Engineer: The starting design is a 91-residue minibinder against an Aspergillus beta/gamma crystallin 'Greek key' domain-containing protein.

Target sequence: MRSSSFLILATALLPSAFARILSEVGTLYSGPNANGYKQWAKIDGRCRRLNPRLAENVGSLYIGEGASCDLFEDTRCEKYVYEVKPTGEDNLFDSGVGYISNSVRCDYFKDVYRVQDF

Starting binder: DERFEQLAEALRQLLENLRYNERKLERYEREGGASEEDIRMLRNWIAYLTKVFREILEQLRAIPPETEEQRRAVEEYGRDLEYFARKFLGQ

Folding the sequences together gives this model.
Amino acid sequence: MRSSSFLILATALLPSAFARILSEVGTLYSGPNANGYKQWAKIDGRCRRLNPRLAENVGSLYIGEGASCDLFEDTRCEKYVYEVKPTGEDNLFDSGVGYISNSVRCDYFKDVYRVQDF
Amino acid sequence: DERFEQLAEALRQLLENLRYNERKLERYEREGGASEEDIRMLRNWIAYLTKVFREILEQLRAIPPETEEQRRAVEEYGRDLEYFARKFLGQ
Repeated sequence: MRSSSFLILATALLPSAFARILSEVGTLYSGPNANGYKQWAKIDGRCRRLNPRLAENVGSLYIGEGASCDLFEDTRCEKYVYEVKPTGEDNLFDSGVGYISNSVRCDYFKDVYRVQDF
Repeated sequence: DERFEQLAEALRQLLENLRYNERKLERYEREGGASEEDIRMLRNWIAYLTKVFREILEQLRAIPPETEEQRRAVEEYGRDLEYFARKFLGQ
């Protein structure tokens, strides 16, 4: 149950900025509650096809403040299913969304009030 | 040894981030300007980072420490995890 596969994969991308990277991506997991295999989706408004271990098998998804991820039934972000708002969902199987999702697109809110726009 | 140092650096960075967000949450709760949704979102984010911290610490504990400094660091991170898990994971 406490799978080390998540941490092994994550640490391959460290050493210097791990916590900061988590704020720059949506993190999808194949199991609920941040368990199982993971895929990062950069927060850049671009469509990401889910890899085979997560396609129709998204158990949870986490996204930091100021951004959200859309999930889609197709692989090209054309058939919208659900928006995961900050700070994520512990169980996407409960609603059925995780069983039908095949692509993801994460983006920052386009709010002019963001400090960076001043 | 290399893996130990990588995992320990990840924990250090996560702990800094956890502490920053906890101070932000305390400010939100004290000052009353943040919405209930904003507070809930920040609490949930801290809870998620705590789960990540726990997973990395479990990996670090699987590596025998080579020095007393490494052993002490693991014990200190263990106490940090206990604090955040109790406060944010209900543990």

How does it sit?

Analyst: Every structure and outcome here is computed, with no measurement behind it. On binder helix 1, Glu9, Ala10 and Asn17 meet target Pro15, Phe18 and Ala19, Gln13 hydrogen-bonds to that stretch of backbone, and Lys24 pairs with target Glu65.

On helix 2, Met41 and Trp45 cover a target patch around Thr87. Tyr48 lies against target Tyr29, Ala34 and Tyr62, and Lys51 forms a salt bridge with target Asp90. Val52 and Ile56 touch the target's Phe18, and Glu55 its Phe6.

Engineer: Does the Y48W variant outperform the starting design at binding?

Analyst: Yes, it is predicted to do far better, and it becomes the parent. Tryptophan keeps the hydrogen bond to target Tyr29 and the contact with Tyr62, trading Ala34 for Leu22 and Thr27. The larger ring probably covers this aromatic patch more fully. Binder Gln13 also gains a hydrogen bond to the target's Ala19 backbone.

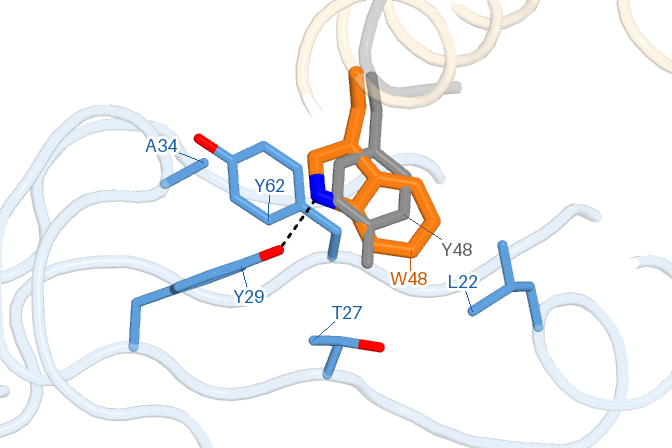
Y48W near target Leu22, Thr27, Tyr29 and Tyr62, with the old side chain gray, the new one orange and target residues blue. Each close-up shows one of several predicted models, with close polar atoms joined by dashes; the text counts only contacts that most of the models share.

Engineer: Tell me whether Q13E+M41N+W48Y affects binding.

Analyst: It seems to: predicted binding weakens. The pose shifts, and Tyr48 gives up target Leu22 and Thr27. Glu13 keeps its backbone hydrogen bond to target Phe18 but loses those to Pro15 and Ala19, while the shorter Asn41 leaves target Pro86. Any of these could contribute.

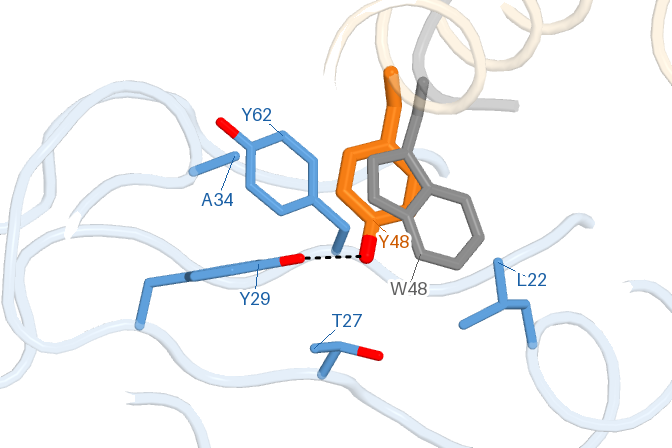
W48Y beside target Leu22, Tyr29, Ala34 and Tyr62.

Engineer: Identify the impact of Y28R+M41R+I56T on binding strength.

Analyst: Predicted strength falls sharply. Arg41 adds a hydrogen bond to the target's Pro86 backbone, but Arg28 finds no lasting partner and Thr56 only grazes target Phe18. Losing isoleucine's nonpolar cover of that ring may matter, though it isn't isolated.

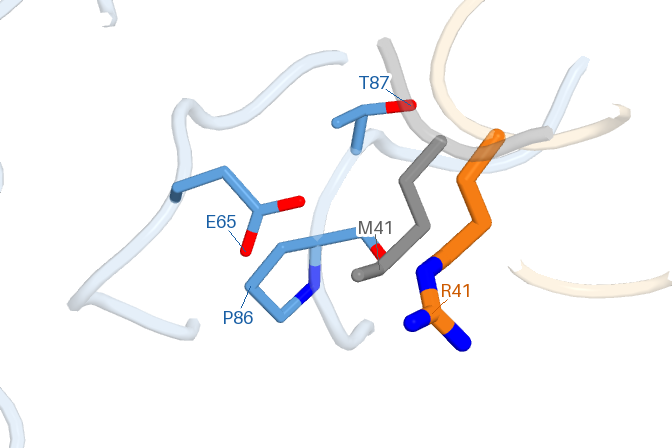
M41R near target Glu65, Pro86 and Thr87.

Engineer: Explain briefly how Q13V+K24M+E55H changes binding.

Analyst: It severely erodes modelled binding, leaving no reliable pose. Valine's side chain cannot make Gln13's hydrogen bonds, and methionine cannot keep Lys24's salt bridges to target Glu65 and Asp117. Glu55, which bonds to target Ser3, changes too, so several polar links are at risk together.

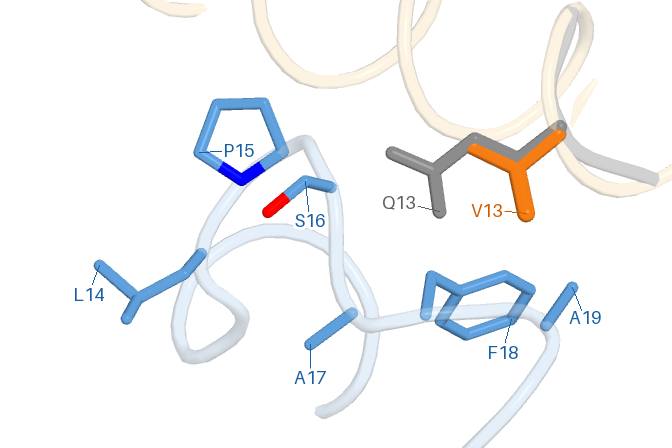
Q13V overlaid on the parent's pose, near target Pro15, Ser16, Phe18 and Ala19.

Engineer: Evaluate the effect of R3A+E9M+E55R on affinity.

Analyst: Predicted affinity drops steeply, and the binder's placement becomes uncertain. In the parent, Arg3 has no stable partner, Glu9 touches target Pro15, and Glu55 meets target Ser3 and Phe6. Reversing the charge at 55 is one possible cause.

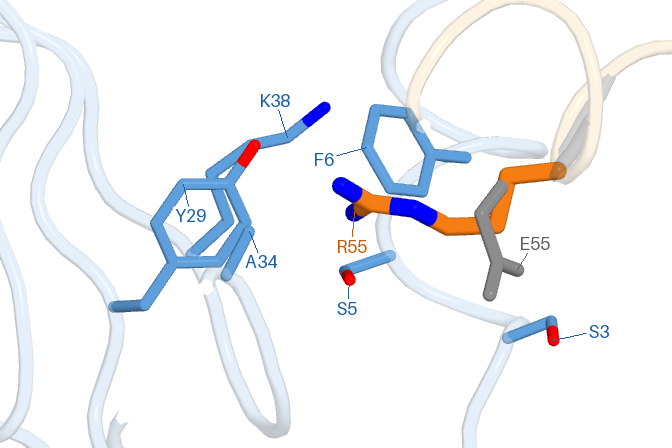
E55R overlaid on the parent's pose, near target Ser3, Phe6 and Lys38.

Engineer: Does V52A+E55R+E58R outperform the parent?

Analyst: No, it is predicted to bind far worse, with no trustworthy arrangement. Alanine shrinks the side chain that meets target Phe6 and Phe18, while two acids near target Ser3 turn positive. E55R again accompanies a large loss, but the smaller residue at 52 could be responsible too.

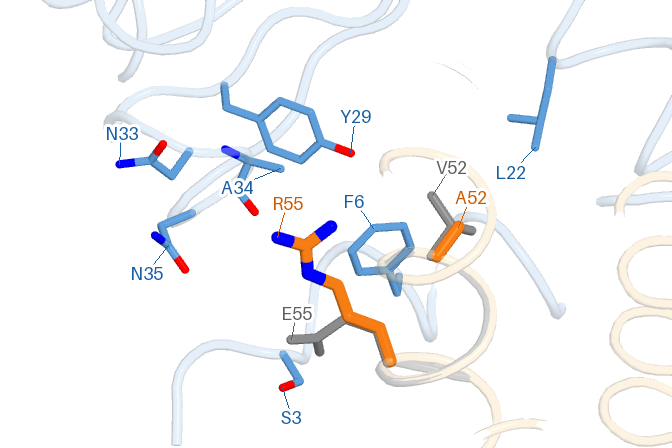
E55R and V52A overlaid on the parent's pose, near target Ser3, Phe6 and Leu22.

Engineer: Tell me whether N21R+M41F+W48Y affects binding.

Analyst: It appears to: predicted binding is much weaker, and the model cannot place the binder confidently. Position 48 undoes the earlier gain, a rigid ring replaces flexible Met41 beside target Pro86 and Thr87, and arginine replaces an unengaged Asn21. The starting design docks with Tyr48, so the other replacements probably contribute.

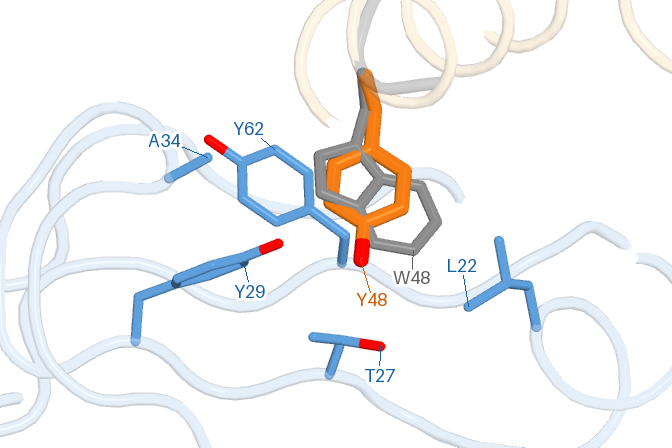
W48Y overlaid on the parent's pose, near target Thr27, Tyr29 and Tyr62.

Engineer: Identify the impact of Q13E+W48Y+E55N on binding strength.

Analyst: Predicted strength increases, making this the parent. In a shifted pose, Asn55 leaves target Ser3 and Phe6 and hydrogen-bonds to the Ala34 backbone, beside the restored Tyr48. Glu13 touches target Ser16 without glutamine's hydrogen bonds. Binder Trp45 gains target Phe118, while Ala10 loses Phe18.

Q13E and W48Y also appear in the weaker variant with M41N, which points toward Asn55, whose amide can donate to a backbone carbonyl. That is an inference, since no variant has E55N alone.

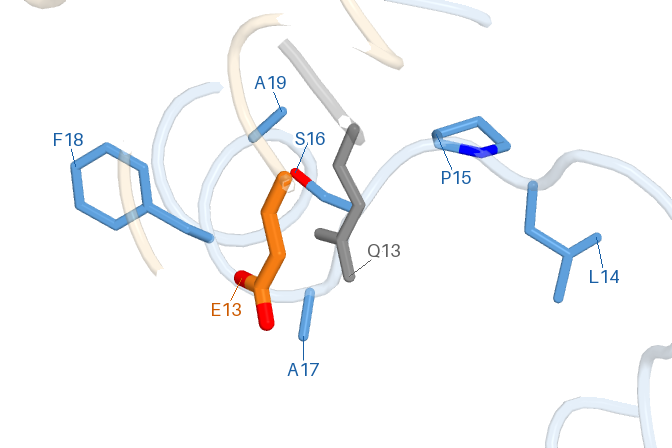
Q13E beside target Pro15, Ser16, Phe18 and Ala19.

Engineer: Explain how E13D+L14W+Y48N+K51R changes binding.

Analyst: It greatly erodes predicted binding, and no convincing pose remains. Asn48 removes the ring lying against target Tyr29 and Tyr62, and Trp14 may crowd target Phe18. Asp13 shortens the reach toward target Ser16, while Arg51 reshapes the partner of target Asp90. Their effects can't be separated.

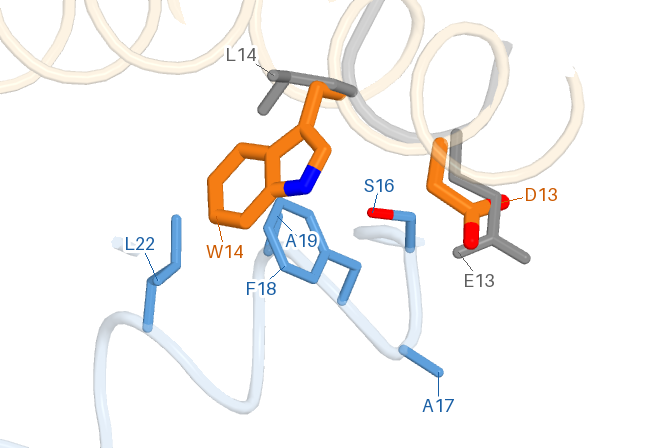
E13D and L14W overlaid on the parent's pose, near target Ser16, Phe18 and Leu22.

Engineer: Evaluate the effect of A10I+D38Q+M41N+Q59L on affinity.

Analyst: Predicted affinity increases, and all four replacements pass into the new parent. Ile10 reaches target Phe18, which alanine had stopped touching, plausibly burying more of the ring. Gln38 brushes target Glu65, Asn41 keeps only Thr87, and Leu59 has no regular partner. Elsewhere, binder Lys51 gains target Asn33, and Arg54 hydrogen-bonds to the Asn33 backbone and to Asn35. The credit belongs to the set.

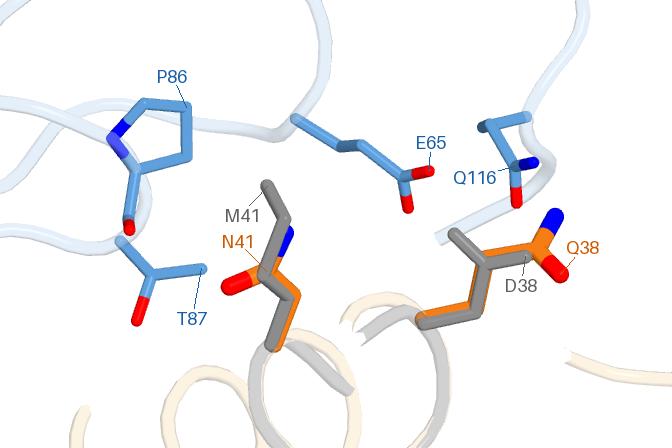
M41N and D38Q near target Glu65, Pro86 and Thr87, with the old binder overlaid on the new pose.

Engineer: Does I10D+Y20A+N21Q+R54K outperform the parent?

Analyst: No, it falls far short in the prediction and has no dependable pose. Asp10 puts a charge where isoleucine meets target Phe18, and lysine may not reproduce Arg54's bonds to target Asn33 and Asn35. Binder positions 20 and 21 have little target contact to lose.

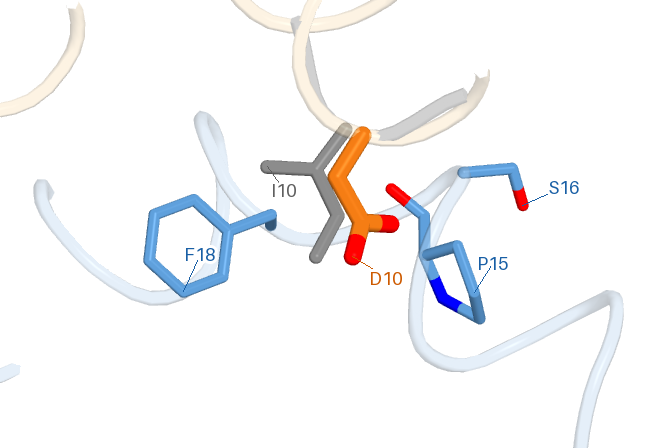
I10D overlaid on the parent's pose, near target Pro15, Ser16 and Phe18.

Engineer: Tell me whether E13D+K24A+K51H+R54Y affects binding.

Analyst: It seems to: computed binding weakens greatly, with the placement unresolved. The replaced basic residues all make polar links: Lys24 to the target's Asp117 backbone, Lys51 to its Asp90, and Arg54 to its Asn33 and Asn35. Losing them together is a plausible cause, though the shorter Asp13 may contribute.

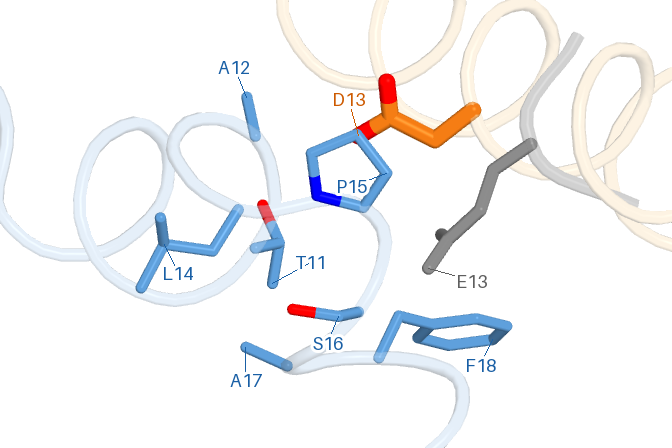
E13D beside target Pro15, Ser16 and Phe18.

Engineer: Identify the impact of E13Q on binding strength.

Analyst: Predicted strength is about the same, so the parent stays. Glutamine keeps target Ser16 and exchanges contacts with Pro15 and Ala19 for a hydrogen bond to the Phe18 backbone. Binder Arg54 loses its bond to target Asn35. The charge at 13 appears dispensable.

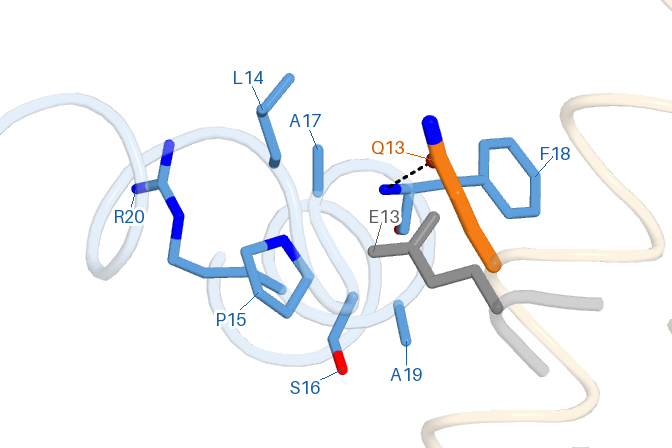
E13Q beside target Pro15, Ser16, Phe18 and Ala19.

Engineer: Explain how E13D+V52M+R54E+N55I changes binding.

Analyst: It erodes predicted binding heavily, leaving no credible pose. Glu54 and Ile55 lack the side-chain donors that bond to the target's Asn33–Asn35 loop, and Met52 may fit poorly against target Phe18 and Leu22. Asp13 again accompanies a large loss, but always alongside other disruptive candidates.

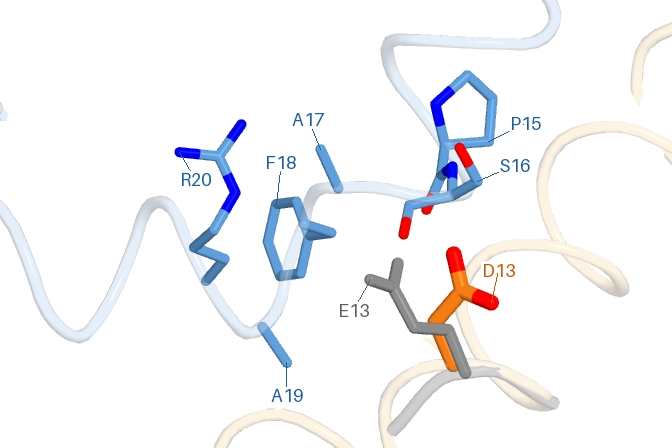
E13D overlaid on the parent's pose, near target Pro15, Ser16 and Ala19.

Engineer: Evaluate the effect of V52I on affinity.

Analyst: Predicted affinity decreases. Isoleucine keeps target Phe18 but loses Leu22. Binder Lys51 also leaves target Asn33 and Ala34, and Arg54 loses its bond to the Asn33 backbone. A new salt bridge from binder Lys24 to target Asp117 doesn't compensate. The extra carbon may nudge helix 2 away from the loop, suggesting a close fit for valine.

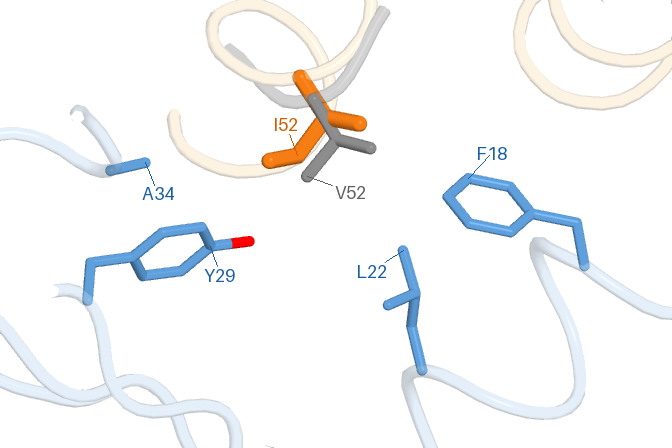
V52I near target Phe18, Leu22, Tyr29 and Ala34.

Engineer: Does E13N outperform the parent?

Analyst: No, they are predicted to perform alike, and Glu13 is retained. Asparagine hydrogen-bonds to the target backbone at Ser16, Phe18 and Ala19. Binder Leu14 gains target Ala19, while Val52 loses Phe18. Added hydrogen bonds bring no net benefit here, and a short side chain is evidently tolerated.

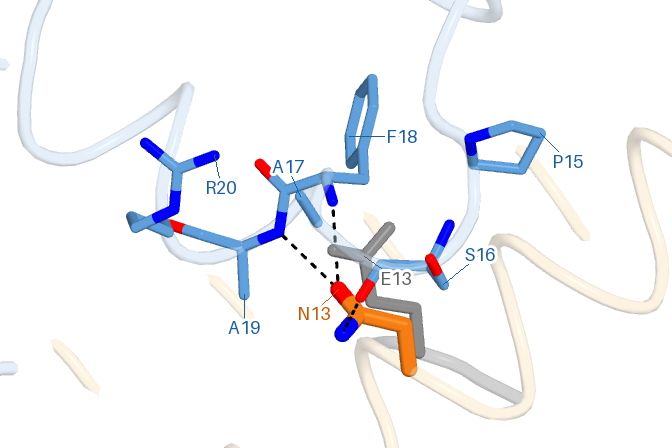
E13N beside target Ser16, Ala17, Phe18 and Ala19.

Engineer: Tell me whether I10A+E13Q+N55E affects binding.

Analyst: It seems to: predicted binding is far weaker. Ala10 still touches target Phe18, and Gln13 bonds to the nearby backbone. Glu55 trades the target's Ala34 backbone for a salt bridge with its Lys38, while binder Lys51 and Arg54 lose contacts with the Asn33 loop. Since E13Q alone is neutral, positions 10 and 55 are the likelier causes.

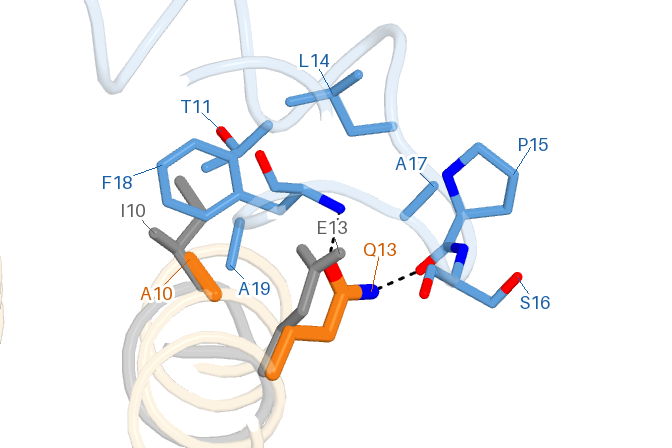
E13Q and I10A near target Pro15, Ser16 and Phe18.

Engineer: Identify the impact of Y28V+Y48D+K51P on binding strength.

Analyst: Predicted strength plummets, with no well-defined pose. Asp48 substitutes a small charged group for the ring against target Tyr29 and Tyr62. Pro51 removes the partner of target Asp90 and probably distorts helix 2. Binder Tyr28 has no persistent contact to lose.

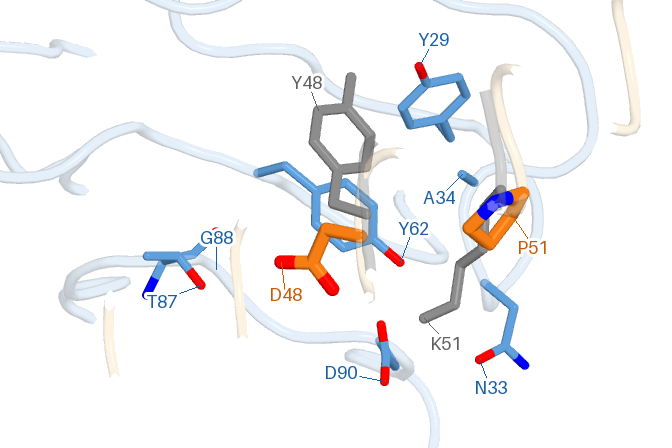
Y48D and K51P overlaid on the parent's pose, near target Tyr29, Tyr62 and Asp90.

Engineer: Which design is best overall?

Analyst: The one carrying A10I+Q13E+D38Q+M41N+E55N+Q59L. It is predicted to bind far better than the start, with a confidently modelled interface.

Final binder: DERFEQLAEILRELLENLRYNERKLERYEREGGASEEQIRNLRNWIAYLTKVFRNILELLRAIPPETEEQRRAVEEYGRDLEYFARKFLGQ

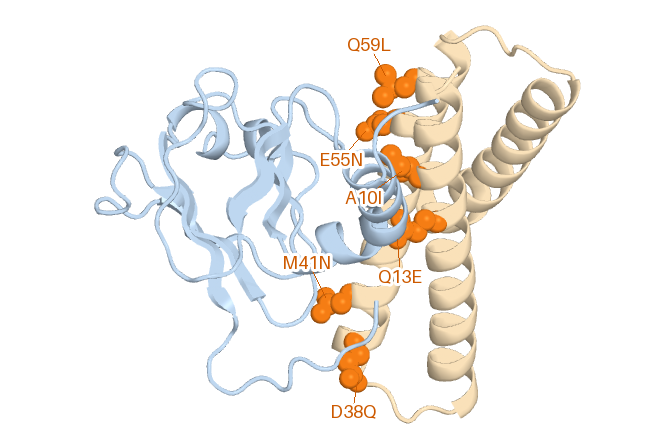
The whole final complex, target pale blue and binder pale orange, with side chains that differ from the start as orange spheres.

Engineer: What does this target want from a binder?

Analyst: The predictions favor nonpolar cover for target Phe18 from binder Ile10, Leu14 and Val52, with valine preferred to isoleucine at 52. They favor an aromatic at 48 against target Tyr29 and Tyr62: tryptophan wins in the starting background, while tyrosine serves in the best design. Binder Trp45, never replaced, spans target Leu22, Thr87 and Phe118.

Around that core, they favor Lys51 facing target Asp90, hydrogen-bond donors Arg54 and Asn55 along the target's Asn33–Asn35 loop, and Lys24 near its Asp117. Binder position 13 accepts glutamate, glutamine or asparagine.

They argue against a charge at 10, small polar residues at 48, proline within helix 2, arginine or a return to glutamate at 55, and stripping the basic residues from the interface. Those warnings come from combined replacements, so each is less certain than the single-replacement results.